# Shaping a minibinder against an mRNA interferase

A protein surface crowded with charged side chains poses an awkward problem: water already satisfies those groups, so a binder must replace the interactions it displaces while finding something nonpolar to rest against. The target here, an mRNA interferase from unclassified Mycoplasmatales, offered such a site, with arginines, lysines and acidic residues surrounding a few hydrophobic ones.

Target sequence (possibly one domain of the protein): MTEKLIRRGEVFWVDLPDSKGRELKEIHPCLVISNDRQNLFSPLITVMPITSLKAGDKIFPFQIFIQLKKESVILVDQIQTIDREKFLDRIAKVSEEIMEKVEKSLHITLSLKN

Starting 90-residue minibinder: MRIDLIVKLPGSKKELRFVLKGRAAEIFLALLAEPPEGSYDTVDFLEKKFNERNLDKNSPDYKEIQNIFDEIKKMKKDGEDVDLWLKIEN

This is the structural model for those sequences.
Amino acid sequence: MTEKLIRRGEVFWVDLPDSKGRELKEIHPCLVISNDRQNLFSPLITVMPITSLKAGDKIFPFQIFIQLKKESVILVDQIQTIDREKFLDRIAKVSEEIMEKVEKSLHITLSLKN
Amino acid sequence: MRIDLIVKLPGSKKELRFVLKGRAAEIFLALLAEPPEGSYDTVDFLEKKFNERNLDKNSPDYKEIQNIFDEIKKMKKDGEDVDLWLKIEN
């Protein structure tokens, strides 16, 4: 009935599907990249997963560094569309600067023209 | 239009409930659709966008929306952020 407000630029814990089904849930931090009109009116939210950096890891040109509890990267090339019912707690909001980097990386990743 | 708004404080059982109708609901929905600007606080961001609209402070719509922000600020402490939950009916 009442639904959680989910906004572009926010990071949520999201219950992502896995190959073993719902009982073997895979909860990941995800950045919301869909526009806020979609976020208000659609059951489907578009996200990018965020993964932690391990010691010795390198950041690839399409990955965007973000500091959460751990040093992490936004996986711009792993876009997913997830039902809003799978969204759990909000973790963070990213800066406009980070969102601009995500947008530029997305243009490259999807070969979009300006 | 009608918006049922629930404001929740994470890690707490505290919540506030509001009902917005008509033009006040339309204004509030438009605030929720504004692109985020890296605000640390949901209420601060929404109130900033609300103030930028320069509504007549004597209007019932202004007073109703400003009261929502004021009540949320009473419920929360500095550094805490709230979650918003909505039901929108046309």
């Amino acid at each position: 009935m009442t639904e959680k407000l989910i906004r572009r630029g926010e990071v949520f814990w999201v219950d992502l599907p896995d190959s073993k089904g719902r009982e073997l849930k895979e909860i990941h931090p995800c950045l919301v990249i869909s526009n806020d009109r979609q976020n208000l009116f659609s059951p489907l939210i578009t996200v990018m997963p965020i993964t932690s950096l391990k010691a010795g890891d390198k950041i690839f040109p399409f990955q965007i560094f973000i500091q959460l509890k751990k040093e992490s990267v936004i996986l711009v090339d792993q876009i997913q569309t997830i039902d809003r019912e799978k969204f759990l707690d909000r973790i963070a909001k990213v800066s406009e600067e980070i969102m601009e980097k995500v947008e530029k990386s997305l243009h490259i990743t999807l070969s979009l023209k300006n | 239009m009608r918006i049922d708004l629930i404001v929740k404080l994470p890690g707490s059982k505290k919540e506030l409930r509001f009902v917005l109708k008509g033009r006040a609901a339309e204004i509030f929905l438009a605030l929720l659709a504004e692109p985020p600007e890296g605000s640390y606080d949901t209420v601060d961001f929404l109130e900033k966008k609300f103030n930028e609209r320069n509504l007549d402070k004597n209007s019932p719509d202004y007073k109703e929306i400003q009261n929502i922000f004021d009540e949320i600020k009473k419920m929360k402490k500095d550094g805490e952020d709230v979650d918003l939950w909505l039901k929108i009916e046309n």

All structures and binding outcomes below were predicted computationally, and none was measured in an experiment. Each variant was made from the working design, the best one so far, and compared with it. The starting binder had no reliably predicted placement on the target.

## 1. Leucine 29 to glycine and valine 82 to asparagine

This pair of changes ranked lower. With no dependable pose before or after, contacts could not explain why. Glycine tends to loosen helices, and position 29 lay in the binder's first helix, but its effect could not be separated from the loop change at 82.

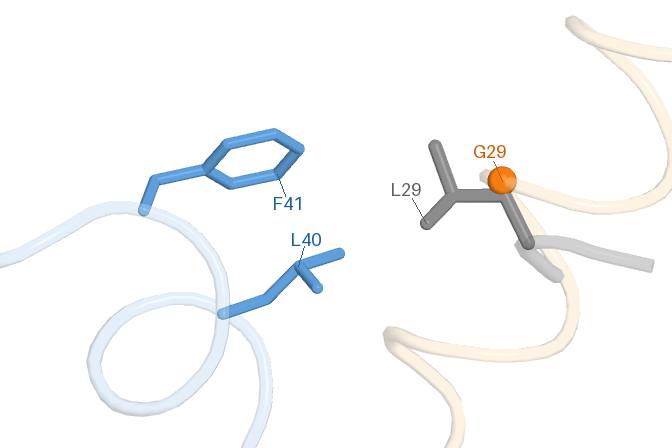
Leucine 29 to glycine near target Leu40 and Phe41, with the old side chain in gray, the new in orange and target residues in blue. Throughout, dashed lines are the polar contacts of just the one model drawn; the discussion ignores those that don't recur across predictions.

## 2. Leucine 32 to proline

The proline variant was predicted to bind worse, and its placement remained uncertain. Proline lacks the backbone NH that helical hydrogen bonding uses, so it may have disturbed the first helix.

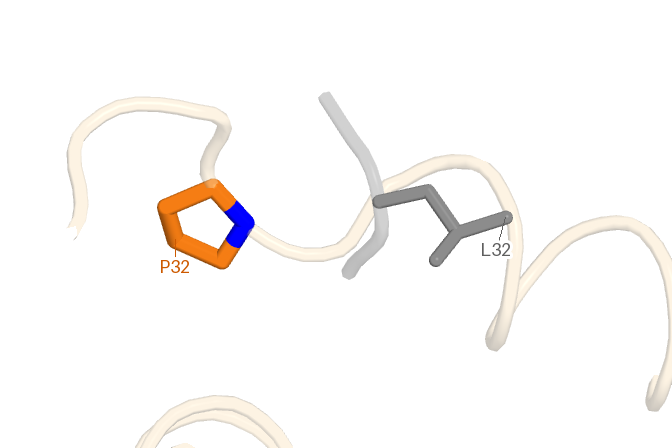
Leucine 32 to proline, with the old binder overlaid on the new pose and no target residue close enough to draw.

## 3. Glutamate 34 to glutamine

The ranking stayed about level. Removing this loop's negative charge while keeping the side chain's size did not settle the binder on the target, and the starting sequence was retained.

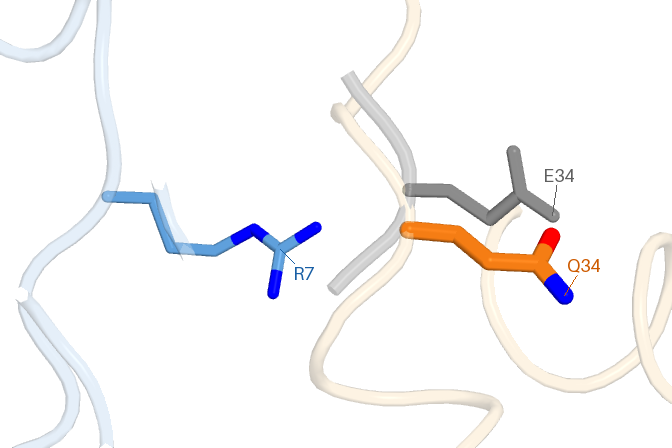
Glutamate 34 to glutamine, shown with target Arg7.

## 4. Leucine 86 to arginine

Arginine came out behind in the prediction. It put a positive charge in place of a hydrophobic side chain on the binder's third strand, but neither version had a trustworthy pose from which to read a cause.

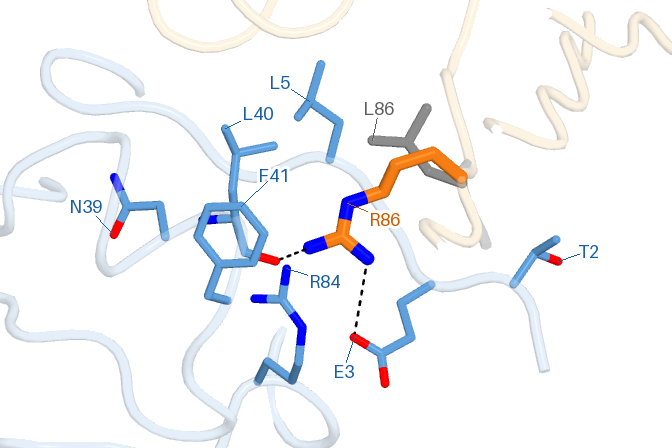
Leucine 86 to arginine among target residues including Glu3, Leu5, Leu40 and Arg84.

## 5. Leucine 46 to phenylalanine

This variant ranked higher and became the working design. A credible pose emerged, with Phe46, in the binder's second helix, resting against target Leu5 and Arg7. An aromatic ring plausibly suited both neighbors, since its flat face can cover a leucine and also lie along an arginine.

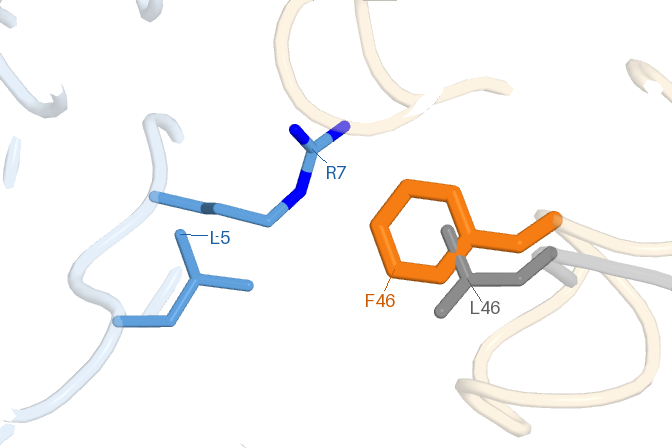
Leucine 46 to phenylalanine beside target Leu5 and Arg7.

## 6. Leucine 32 to valine

Valine was expected to give a weaker binder. Leu32 had leaned on target Leu40 while its backbone hydrogen-bonded to target Arg7; with valine, the pose became unreliable. Being shorter and branched next to the backbone, valine may have fitted this helical position less well.

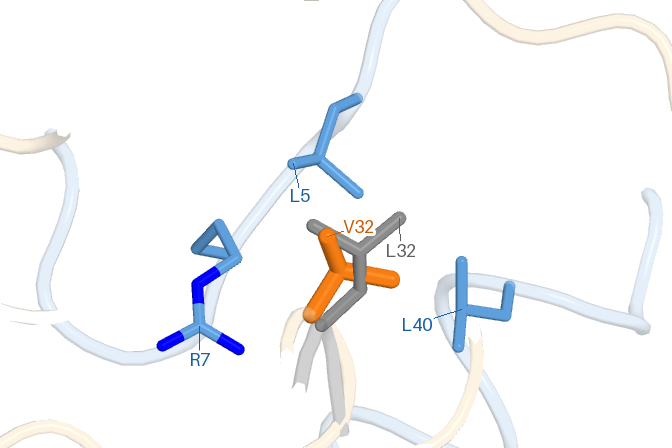
Leucine 32 to valine with target Leu5, Arg7 and Leu40.

## 7. Leucine 32 to valine and tyrosine 40 to leucine

Together these changes ranked lower. This time Val32 kept the backbone bond to target Arg7 and touched target Leu5 and Leu40. Binder loop position 40 also preserved its backbone bond to target Lys93.

Elsewhere, binder Pro36 settled against target Arg7, while binder Glu37 approached target Glu96. Repulsion between the glutamates may have contributed, although valine had already fared poorly alone.

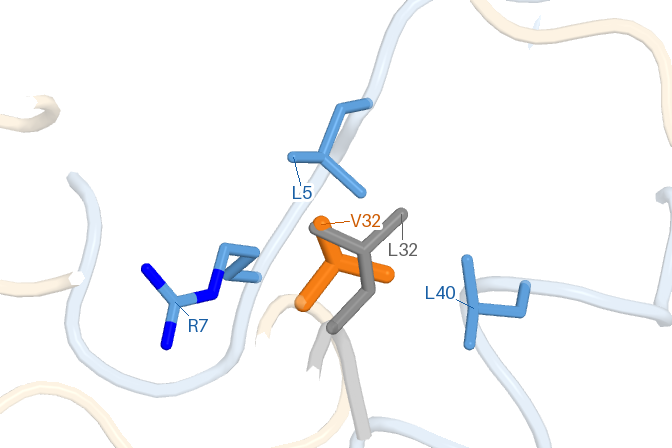
Leucine 32 to valine in the double variant, with target Leu5, Arg7 and Leu40.

## 8. Leucine 86 to tyrosine

Tyrosine was predicted to bind far better and was carried forward. Leu86 had offered only a backbone-to-backbone hydrogen bond with target Glu3. Tyr86 kept that bond, packed against target Glu3, Lys4, Leu5 and Leu40, and hydrogen-bonded to target Arg84 and the backbone of target Leu40.

The likely advantage was tyrosine's dual character: a broad ring to cover nonpolar surface, tipped with a hydroxyl to satisfy polar groups beyond it.

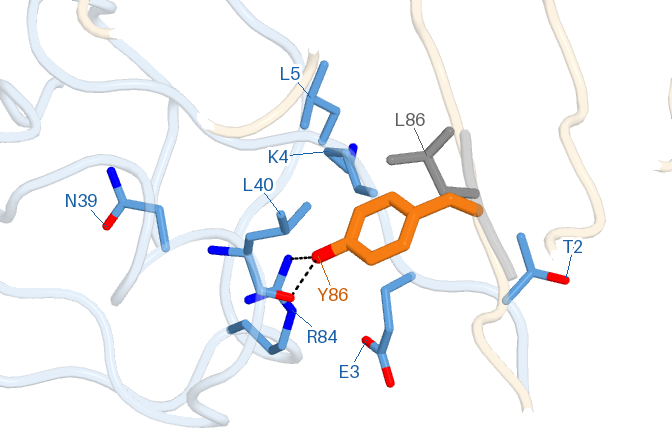
Leucine 86 to tyrosine among target residues including Glu3, Lys4, Leu5, Leu40 and Arg84.

## 9. Alanine 33 to phenylalanine

This change came out far behind in the prediction. From the first helix, Ala33 had only grazed target Arg7, Asp36, Arg37 and Leu40. Phe33 pressed against target Asp36, Arg37, Leu40 and Phe41, and binder Ile88 also reached target Leu40. The added contacts did not explain the decline, though the ring might have crowded the interface or screened charged groups from water.

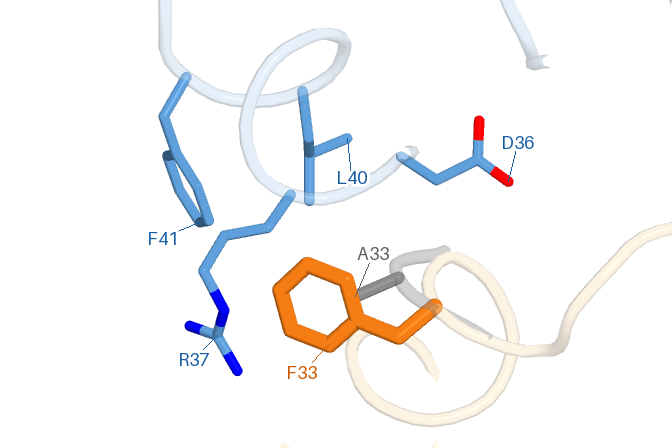
Alanine 33 to phenylalanine with target Asp36, Arg37, Leu40 and Phe41.

## 10. Tyrosine 86 to isoleucine

Isoleucine ranked far lower. The backbone bond to target Glu3 survived, but the ring's packing and the hydroxyl's hydrogen bonds disappeared. Binder Tyr40 gained contact with target Lys93, evidently too little to compensate. As with the original leucine, hydrophobicity alone seemed insufficient at 86.

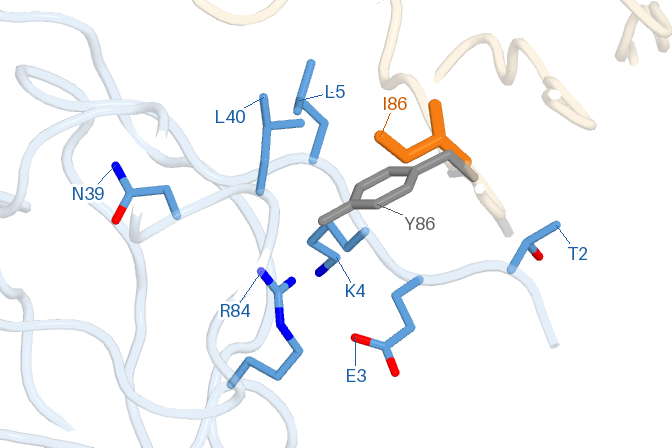
Tyrosine 86 to isoleucine among target residues including Glu3, Lys4, Leu5, Leu40 and Arg84.

## 11. Glutamate 34 to histidine and proline 36 to serine

The double variant was expected to be a stronger binder and became the working design. His34 made the same backbone bond to target Arg7 that glutamate had. Pro36 had simply rested on target Arg8, whereas Ser36 hydrogen-bonded to target Arg7, target Asp36 and the backbone of target Arg8, with its own backbone also bonding to that aspartate.

Replacing proline frees a backbone NH, and serine adds a hydroxyl, both plausibly useful on this polar patch. Neither change was tested alone, so the gain belonged to the pair.

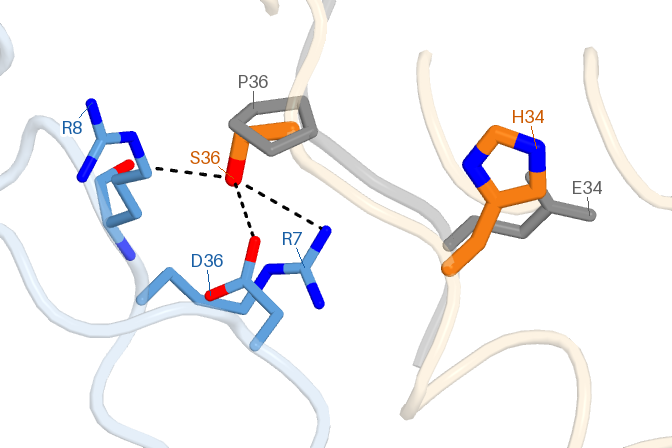
Proline 36 to serine and glutamate 34 to histidine, with target Arg7, Arg8 and Asp36.

## 12. Phenylalanine 45 to histidine and valine 82 to isoleucine

The prediction placed this variant far behind, and the pose was no longer dependable. Phe45, in the second helix, had just brushed target Arg7, while the backbone of Val82 had bonded to target Arg90. Those contacts hardly explained so large a drop; either change might have disturbed the binder's own packing.

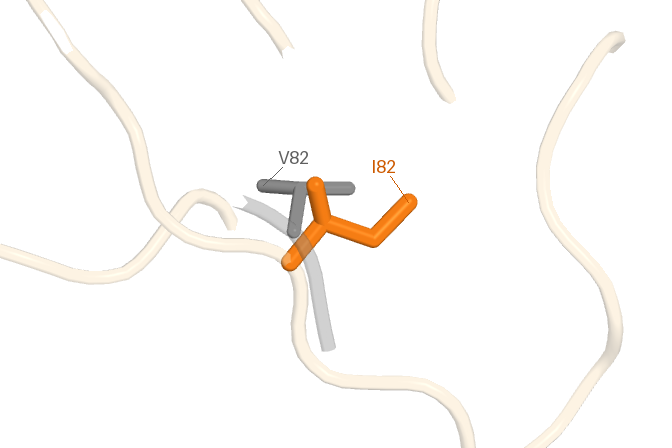
Valine 82 to isoleucine, with the variant overlaid on the earlier pose and no target residue close enough to draw.

## 13. Leucine 32 to lysine

Lysine was predicted to bind far worse, leaving no convincing pose. It put a positive charge where leucine had met target Leu40, close to target Arg7. Taken with proline and valine, this suggested that the position needed both hydrophobic reach and a good fit within the helix.

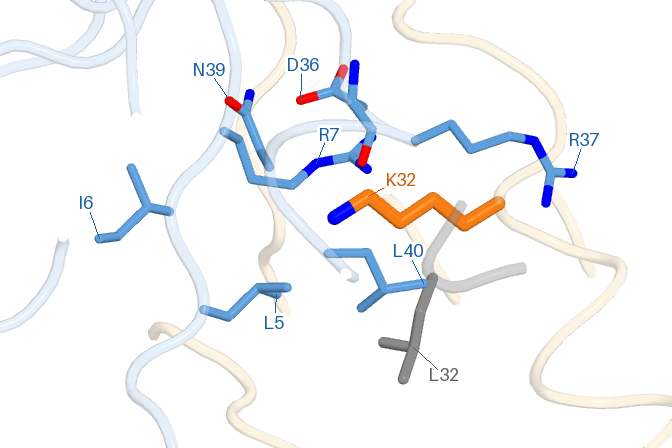
Leucine 32 to lysine, overlaid on the earlier pose, among target residues including Leu5, Arg7, Arg37 and Leu40.

## 14. Phenylalanine 45 to methionine and lysine 87 to leucine

These changes ranked far lower. Met45 skimmed target Arg7 much as phenylalanine had. On the third strand, Lys87 had lain against target Met1 and Thr2, but Leu87 reached only Thr2. Binder Leu29 also lost its packing on target Leu40. The thinner interface may have mattered, though neither change could be singled out.

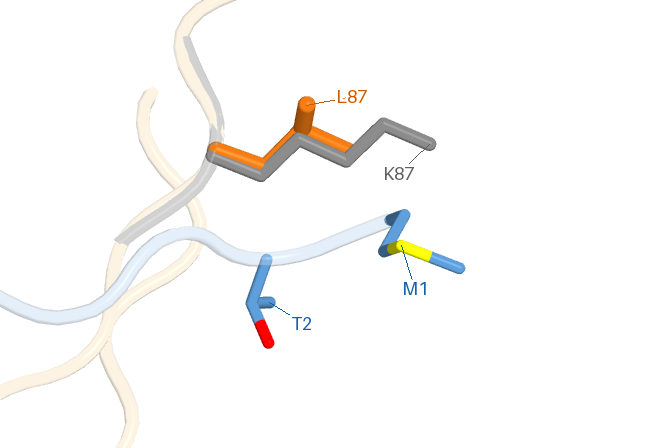
Lysine 87 to leucine beside target Met1 and Thr2.

## 15. Phenylalanine 46 to leucine

Restoring the original leucine came out far behind in the prediction. The ring's packing on target Leu5 and Arg7 gave way to no consistent contact, suggesting that the smaller side chain could not span the gap.

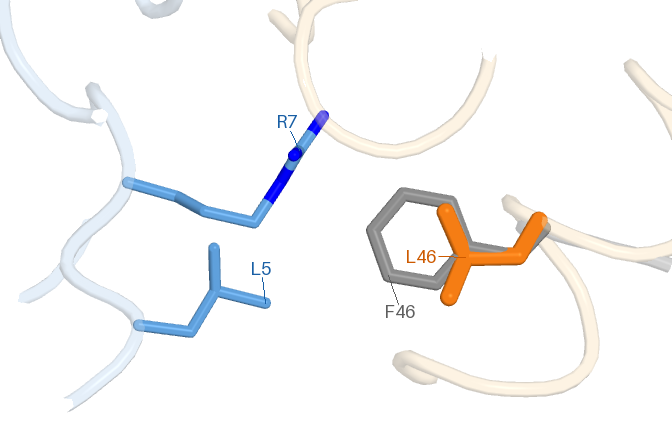
Phenylalanine 46 to leucine with target Leu5 and Arg7.

## 16. Phenylalanine 46 to arginine

Arginine was expected to make a much weaker binder. It traded the ring's packing for a probably repulsive approach to target Arg7. Binder Ser36 lost its bond to the target Arg8 backbone and binder Thr42 its bond to target Lys93, although binder Tyr40 now packed on that lysine.

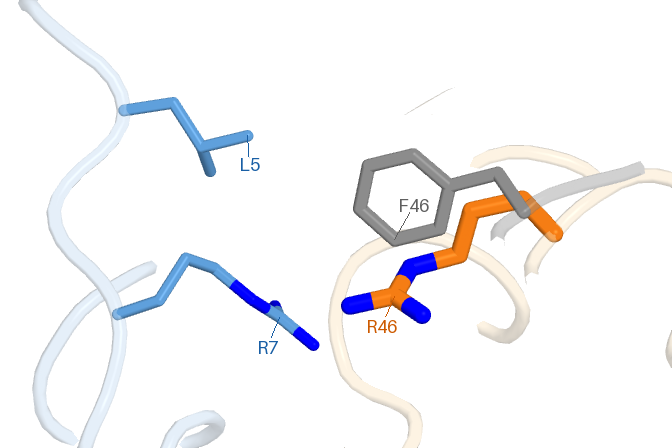
Phenylalanine 46 to arginine with target Leu5 and Arg7.

## 17. Phenylalanine 46 to asparagine

Asparagine ranked far lower. Short and polar, it made no lasting target contact, and binder Lys87 slipped off target Thr2. With aliphatic, charged and polar replacements all behind, the broad ring appeared to be what this position needed.

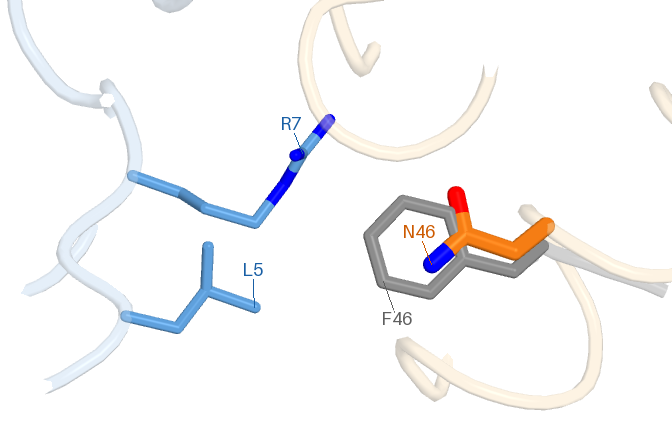
Phenylalanine 46 to asparagine with target Leu5 and Arg7.

## The final design

Variant 11 was the best overall, carrying His34, Ser36, Phe46 and Tyr86. It ranked far higher than the start and had a confidently predicted interface.

Final sequence: MRIDLIVKLPGSKKELRFVLKGRAAEIFLALLAHPSEGSYDTVDFFEKKFNERNLDKNSPDYKEIQNIFDEIKKMKKDGEDVDLWYKIEN

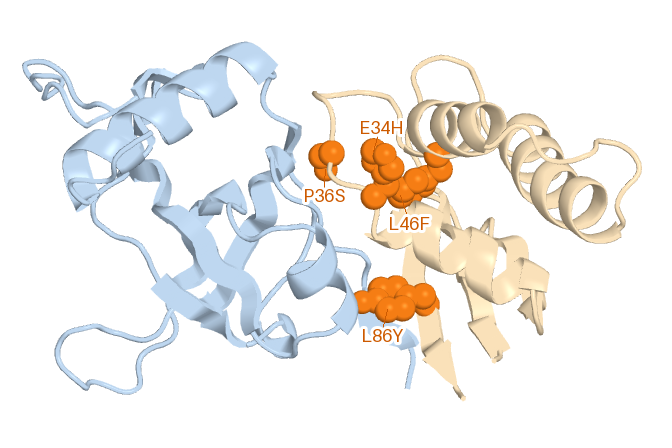
The final complex, with the target in pale blue, the binder in pale orange and side chains that differ from the start as orange spheres.

## What this target wants from a binder

The predictions favored two aromatic anchors: phenylalanine at binder position 46 against target Leu5 and Arg7, and tyrosine at 86, covering target Leu5 and Leu40 while hydrogen-bonding to target Arg84 and the Leu40 backbone. Binder Leu32 and Leu29 added hydrophobic packing on target Leu40, with Leu29 also reaching target Phe41. His34 and Ser36 were favored as a pair, forming hydrogen bonds around target Arg7, Arg8 and Asp36.

In the modelled complex, binder Leu84 and Tyr86 paired their backbones with target Leu5 and Glu3, while binder Trp85 and Lys87 lay along the target's N-terminal segment. Binder Asp81 formed salt bridges with target Arg90 and Lys93, and binder Asp83 with target Arg90, although these aspartates were never varied.

The predictions disfavored losing either aromatic anchor, placing positive charge at 32 or 46 near target Arg7, putting proline or valine at 32, and enlarging Ala33 to phenylalanine. Both variants that replaced Phe45 also ranked far lower, though each carried a second change. Extra bulk was favored only at particular positions, and more contact did not by itself mean better predicted binding.